# Designing a minibinder against an archaeal peptidyl-tRNA hydrolase

The target is peptidyl-tRNA hydrolase from Archaea.

Target sequence: MNSADDEIKFVVVVRKDLGMGVGKIAGQVGHACSTVVWENPDRVANWFKYGNQKKAILKVQSESELIEIIKKAQAYGIITTIIRDAGKTQIEPNTMTCCGFGPDYSTKLDRLTGHLKLL

Starting binder sequence: DAEAEAEAASAAVMQPFYDALEESDDPEAVFEEYKKNGRAIMKAYVQEYYRENGIEPDPELQEERVELGHQMFFGSDEFAEIMLSIYMEEKNQ

The predicted pose of the binder on its target:
């Protein structure tokens, strides 16, 4: 049971089915982080300053699985940061590779991603 | 396009890390060096975002965004542990 103040976390869900190497995964997750910092700086600042700075990197095994989570997140008003690869290496152009969710309350995010395994 | 340029800049910053992993017999040390460079990596991402979106740099705002991004991406051992685990899994295939 969390305290009266629910924890704030940031979740990145990565498509493991794409077979990206570790460097490519790091780059895609880094792109998600820089994008959310720019597009939602107040939310990230709250995560840094007033939350526990919690984050999780999770995986799915298909594009359809990731899209379903994104649609639910958007319906709940959760910030989604979709990252697509430009197609330079390893995978087809404009492929969705990962998505960031939040930062937002952990209980809210767990409804979307709590069943997923850690990367 | 701006998204392709961001991907290219990220790849260029990451290339020394990939090269070091391929040449090293101590991947944990390589990941520790990668973490030490993490702020410079995040700065490159933030600067490229400014260029992509035609945003005038504000040095104080840029520094704040770099720090927030650095903490989000590199600020805990969880990221390093996950990346090392993936690398070790790939190496053992």
């Amino acid at each position: 049971m969390n305290s009266a103040d629910d924890e704030i976390k940031f979740v990145v869900v990565v498509r493991k089915d794409l077979g990206m190497g570790v460097g490519k995964i790091a780059g895609q997750v880094g792109h998600a982080c820089s994008t959310v910092v720019w597009e939602n700086p107040d939310r990230v600042a709250n995560w840094f300053k007033y939350g526990n700075q919690k984050k999780a990197i999770l995986k799915v095994q298909s594009e359809s699985e990731l899209i379903e989570i994104i649609k639910k997140a958007q319906a709940y008003g959760i910030i989604t940061t979709i990252i697509r690869d430009a197609g330079k290496t390893q995978i087809e152009p404009n492929t969705m590779t990962c998505c960031g969710f939040g930062p937002d309350y952990s209980t809210k995010l767990d409804r979307l991603t709590g069943h997923l395994k850690l990367l | 396009d701006a998204e392709a340029e961001a991907e290219a800049a990220s790849a260029a910053v990451m290339q020394p890390f990939y090269d070091a992993l391929e040449e090293s017999d101590d991947p944990e040390a390589v990941f520790e060096e990668y973490k030490k460079n993490g702020r410079a990596i995040m700065k490159a991402y933030v600067q490229e975002y400014y260029r992509e979106n035609g945003i005038e740099p504000d040095p104080e705002l840029q520094e704040e965004r770099v720090e927030l991004g650095h903490q989000m991406f590199f600020g805990s051992d969880e990221f390093a542990e996950i990346m090392l685990s993936i690398y070790m899994e790939e190496k053992n295939q």

Every structure and binding outcome described here is a computational prediction, with nothing measured.

## Trial 1

Problem: What happens when R65K/L68A shortens two side chains on the binder's helix 3?

Solution: The pair is expected to hurt, so the starting design remains the running best. Binder R65 originally lies against target V37, W38 and P41, while binder L68 covers target V37, V44, A45 and F48. The variant cannot be placed reliably. Alanine probably leaves that hydrophobic patch poorly covered, but either replacement could be responsible.

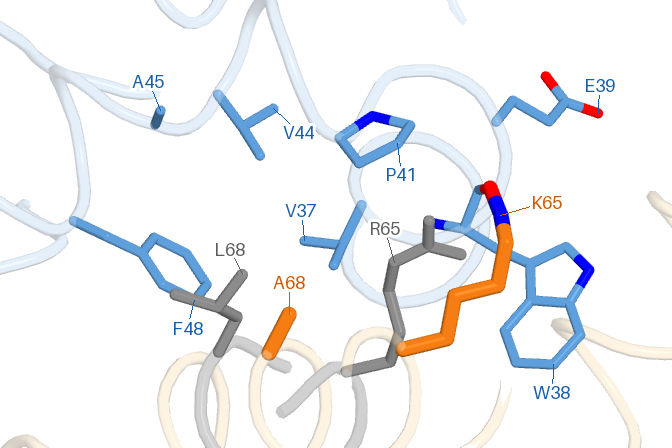
R65K/L68A near target V37, W38, P41 and F48, with old side chains gray, new ones orange and target residues blue. Here and below, any dashes link polar atoms that lie close in one sampled model; some don't hold up in repeat predictions, and the text doesn't count them.

## Trial 2

Problem: M72L exchanges a flexible hydrophobic side chain on binder helix 3 for a branched one. How does the design respond?

Solution: This replacement is expected to help, and it enters the running best. Both side chains touch target F10, C33 and W47. Leucine adds contact with target F48 and, in this model, gives up target V36, V44 and a backbone hydrogen bond to K55. Its more compact, less flexible shape may suit this largely nonpolar surface.

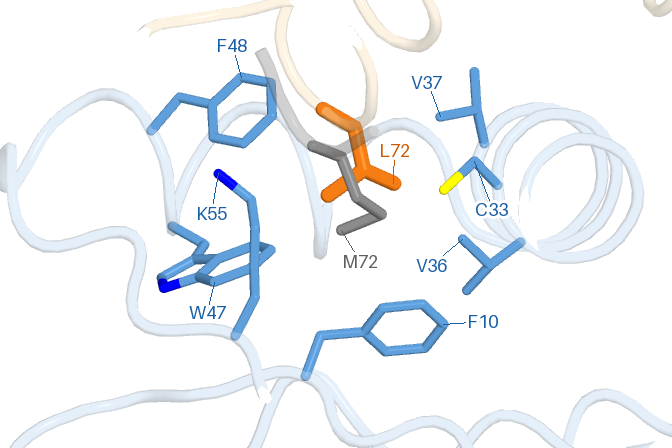
M72L among target F10, C33, W47, F48 and K55.

## Trial 3

Problem: On binder helix 4, E78M/Y87S removes a charge and an aromatic ring. What follows?

Solution: Together they are expected to hurt, and neither is kept. In the running best, binder E78 rests against target K55 and binder Y87 against target V22. The variant has no dependable modelled position. Losing an acid beside a lysine could matter, as could uncovering the valine.

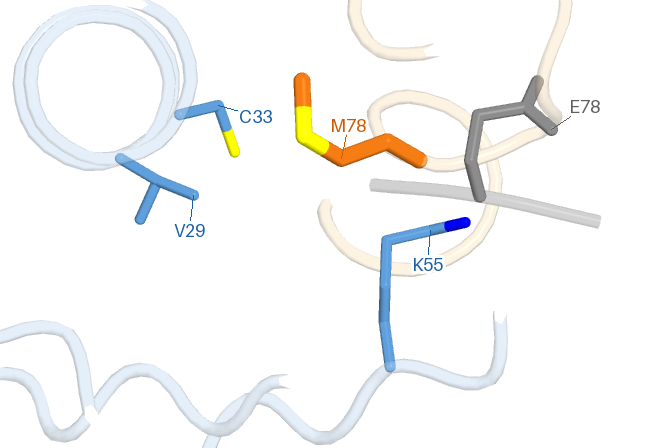
E78M with target V29, C33 and K55.

## Trial 4

Problem: What does Y18E, an acid in place of a ring on binder helix 1, do?

Solution: Y18E is expected to help and joins M72L in the running best. Tyrosine touches target G23, K24 and G27 and hydrogen bonds to the G23 backbone, whereas glutamate only grazes that glycine. Elsewhere, binder R65 gains a hydrogen bond to the backbone of target W38 and binder E78 forms a salt bridge with target K55, although helix 4 loses some hydrophobic contact. The benefit may come from how the whole binder settles.

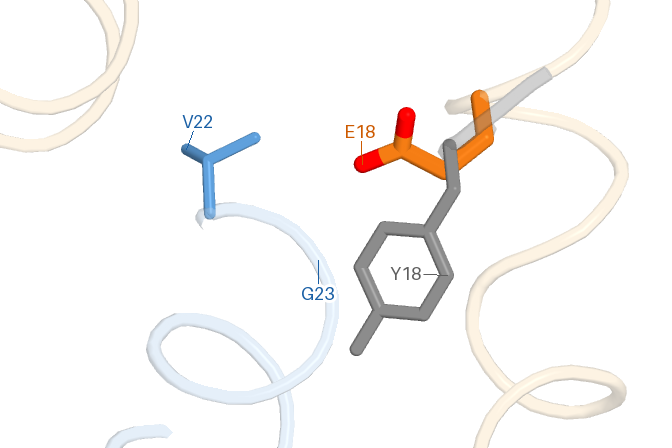
Y18E near target V22 and G23, with the old binder laid onto the new pose.

## Trial 5

Problem: How does the design fare with L72P, another nonpolar residue at this position in binder helix 3?

Solution: Proline is expected to hurt greatly, so leucine stays. In the running best, binder L72 meets target V44, W47, F48 and Q53, and its backbone hydrogen bonds to target K55. No trustworthy placement emerges with proline, which lacks a backbone amide hydrogen and probably distorts the helix.

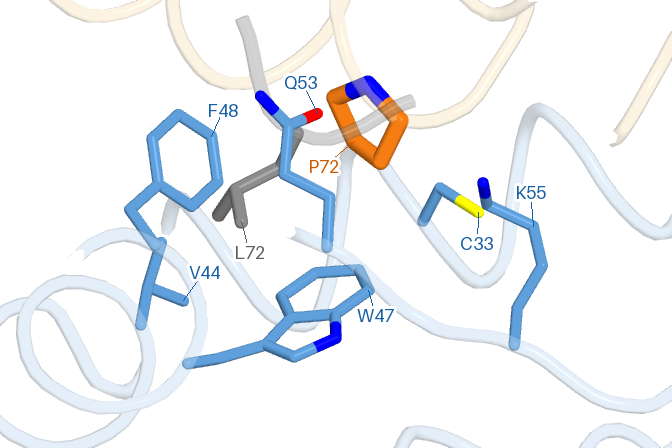
L72P beside target V44, W47, F48, Q53 and K55.

## Trial 6

Problem: L68F/F74D adds a ring to binder helix 3 and turns another into an acid. What is the effect?

Solution: The combination is expected to hurt badly and is dropped. Beforehand, binder L68 touches target V37, A45 and F48, and binder F74 lies over target G30. Afterward, the binder's placement is uncertain. Phenylalanine may crowd the first site, and aspartate may bury an unpaired charge at the second.

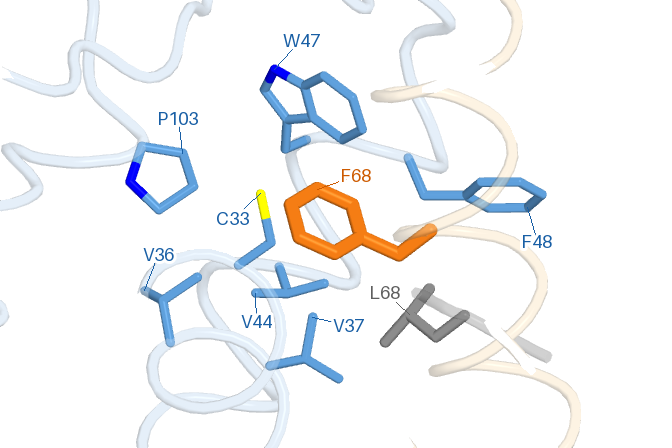
L68F with target V37, V44, W47 and F48.

## Trial 7

Problem: What comes of placing a smaller side chain on binder helix 2 with Y45V?

Solution: It is expected to hurt, and the running best keeps its tyrosine. The ring spans target G27, G30, H31 and S34, while valine only just reaches S34. Glycines leave a helix surface open for a broad ring to lie against, and valine seems too short to cover it. The salt bridge from binder E78 to target K55 also disappears.

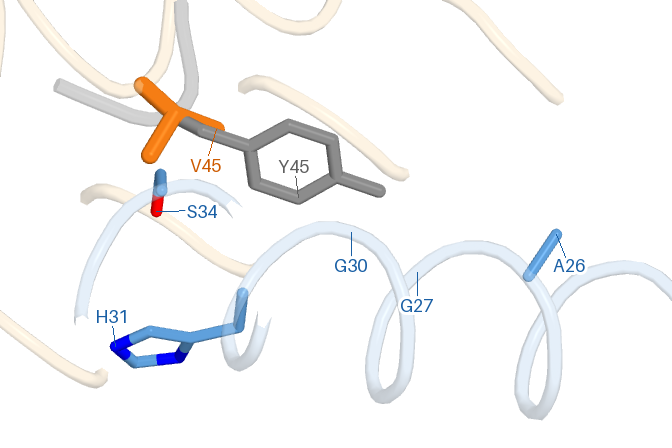
Y45V facing target G27, G30, H31 and S34.

## Trial 8

Problem: R65I/I82E takes a charge off binder helix 3 and puts one on helix 4. Which way does the prediction move?

Solution: These replacements are expected to hurt and are set aside. Binder I65 still touches target V37 and W38, but lacks arginine's hydrogen bonds to their backbones and its reach to target P41. Binder E82 keeps contact with target I57 and bonds to its backbone, while losing target K55. The missing arginine bonds or a charge beside a hydrophobic residue could each explain the result.

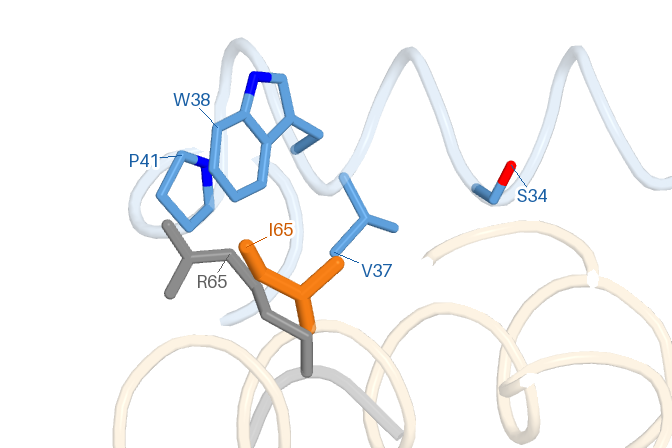
R65I next to target V37, W38 and P41.

## Trial 9

Problem: What do two conservative replacements, E22D/M83L on binder helices 1 and 4, change?

Solution: They are expected to help, and both pass into the running best. Binder E22 has no lasting target contact, but the shorter D22 hydrogen bonds to the backbone of target G23. Backbone amides near the start of a helix often welcome an acid in this way. Binder L83 retains methionine's contact with target A26 and adds target I57. Either gain could underlie the improvement.

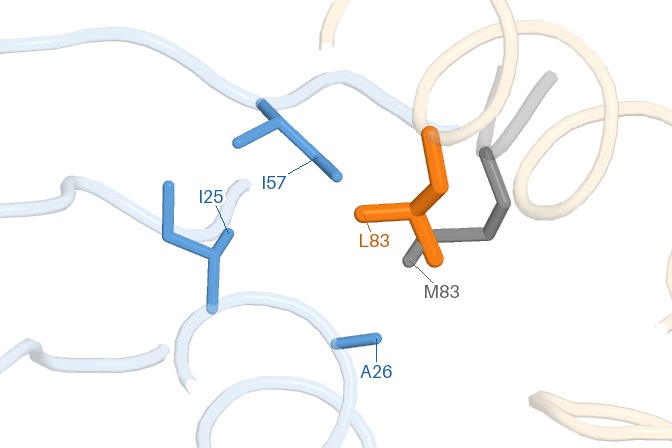
M83L near target I25, A26 and I57.

## Trial 10

Problem: Y50Q/Y87H exchanges tyrosines on binder helices 2 and 4 for smaller polar residues. What results?

Solution: This pair is expected to help a great deal and is carried forward. Binder Q50 lies against target W38 as the tyrosine does, while binder H87 keeps only a faint contact with target V22. Those local contacts do not explain the gain. A shift in fit might: binder E7 forms a salt bridge with target K88, and binder D22 reaches target G21 and bonds to the backbone of target V22, although binder M14 leaves target G27 and G30.

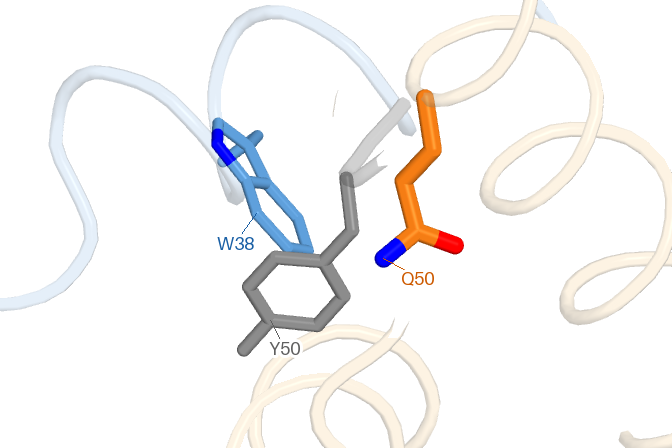
Y50Q beside target W38.

## Trial 11

Problem: What happens when E7N/Y49F removes a charge from binder helix 1 and a hydroxyl from helix 2?

Solution: The two are expected to hurt, leaving the running best unchanged. Binder N7 loses glutamate's salt bridge with target K88. Binder F49 keeps its ring against target T35 and W38 but cannot hydrogen bond to target E39. This trial alone cannot tell which loss matters.

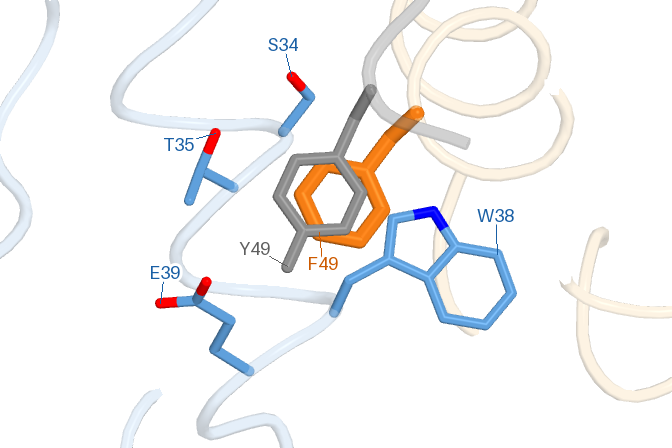
Y49F with target S34, T35, W38 and E39.

## Trial 12

Problem: How does the binder fare with Y49F alone?

Solution: By itself it is also expected to hurt, so tyrosine stays. Phenylalanine again meets target T35 and W38 while losing both the contact and the hydrogen bond with target E39. Since the side chains differ only by a hydroxyl, that bond is the likeliest reason for the preference.

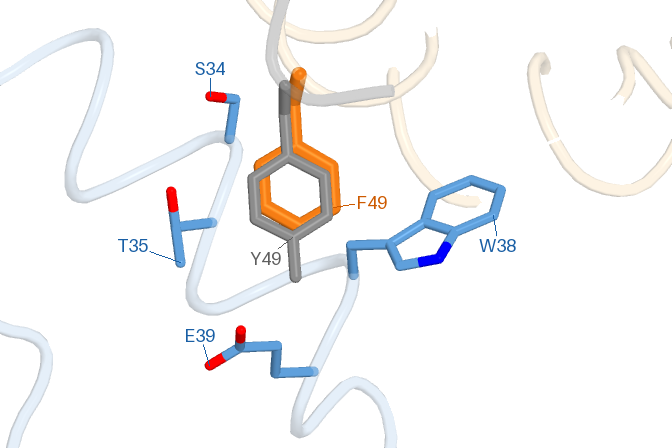
Y49F facing target T35, W38 and E39.

## Trial 13

Problem: S10V/Y49F pairs the same replacement with a valine on binder helix 1. What does that do?

Solution: The variant is dropped, as the pair is expected to hurt severely. Binder F49 touches target T35, W38 and E39 without the hydrogen bond. Neither serine nor valine at binder position 10 holds a target contact, yet binder E7, E18 and L21 lose contacts along that helix. The larger penalty than with Y49F alone suggests that valine contributes.

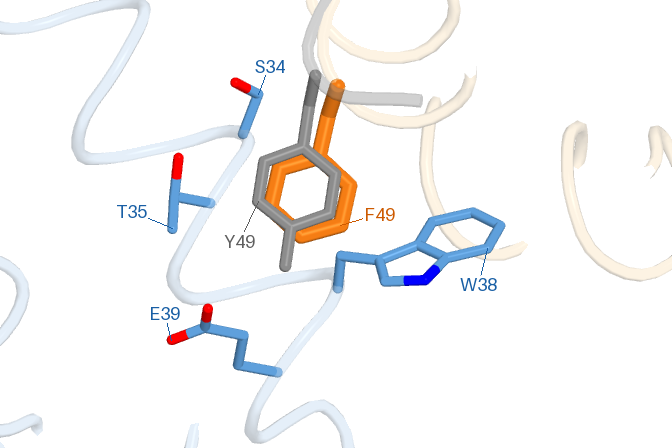
Y49F near target S34, T35, W38 and E39.

## Trial 14

Problem: What is the effect of S10V when the rest of the binder is unchanged?

Solution: Valine alone is expected to hurt greatly, and serine is retained. Neither residue consistently touches the target, so direct contacts offer no explanation. Farther along the helix, binder E18, L21 and D22 part from target G27, G23 and G21, respectively. Valine branches close to the backbone and may disturb the helix or its fit within the binder.

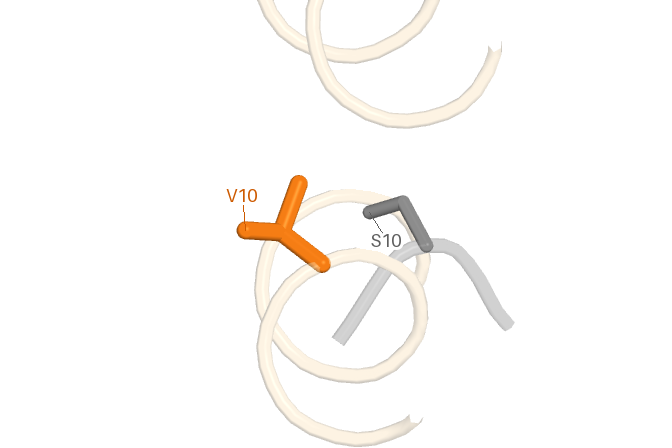
S10V, with no target residue close enough to be drawn.

## Trial 15

Problem: How does S10V/D77E, which also lengthens an acid on binder helix 4, compare with the running best?

Solution: It too is expected to hurt greatly and is not kept. Binder E77 makes a backbone hydrogen bond to target K55, where D77 has no stable partner. Binder position 10 remains away from the target, and helix 1 again loses contacts with target K88, G27 and G23. Any benefit from D77E appears too small to offset the valine.

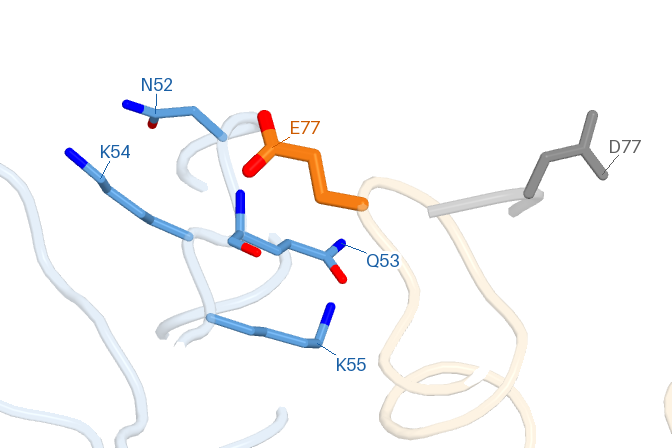
D77E near target Q53, K54 and K55, with the old binder laid onto the new pose.

## Trial 16

Problem: A4E/E7N moves a negative charge toward the start of binder helix 1. What follows?

Solution: The pair is expected to make little difference, and the running best stands. Neither alanine nor glutamate at binder position 4 engages the target, and binder N7 gives up the salt bridge with target K88. That bridge therefore seems dispensable, unless A4E compensates, which fits Y49F being the main problem in trial 11.

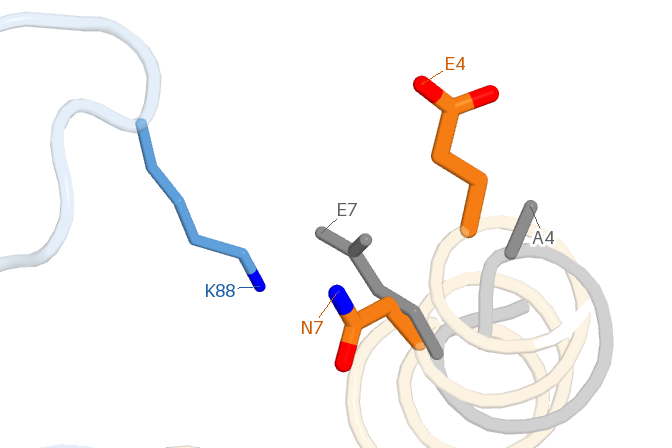
A4E/E7N with target K88.

## The final design and what the target wants

The overall best is the design from trial 10, carrying Y18E/E22D/Y50Q/M72L/M83L/Y87H. It is predicted to be far better than the start, with a confidently modelled interface.

Final binder sequence: DAEAEAEAASAAVMQPFEDALDESDDPEAVFEEYKKNGRAIMKAYVQEYQRENGIEPDPELQEERVELGHQLFFGSDEFAEILLSIHMEEKNQ

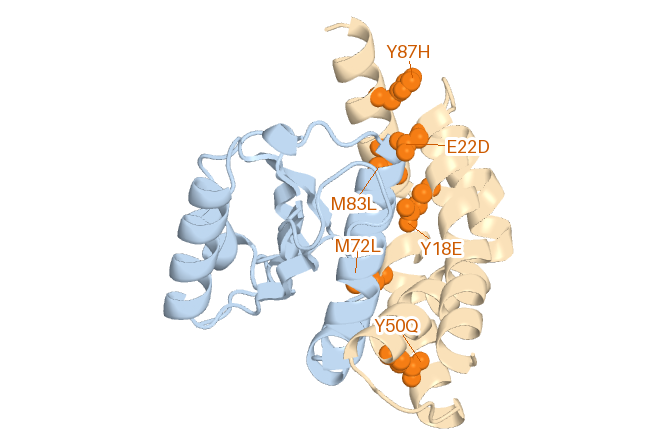
The whole final complex, with the target pale blue, the binder pale orange and side chains that differ from the start as orange spheres.

The predictions favor a hydrophobic center. Binder L68 covers target V37, A45 and F48, and binder L72 meets target F10, C33 and W47, with leucine preferred to methionine. The rings of binder Y45 and F73 cover the surface around target G30. Binder F79, I82, L83 and I86 extend this nonpolar face across target V22, A26, V29 and I57.

Around that center, they favor well-placed hydrogen bonds: from the hydroxyl of binder Y49 to target E39, from binder R65 to the backbone of target V37 and W38, and between binder D22 and the backbone of target V22 and G23. Of these, only the hydroxyl is tested alone. They also prefer glutamate to tyrosine at binder position 18, and binder Q50 and H87 as a pair.

The predictions argue against proline at binder position 72, valine at 45, phenylalanine at 49, and valine at 10, even though it makes no direct contact. They also disfavor R65K/L68A, E78M/Y87S, L68F/F74D and R65I/I82E, where each replacement's share remains unknown.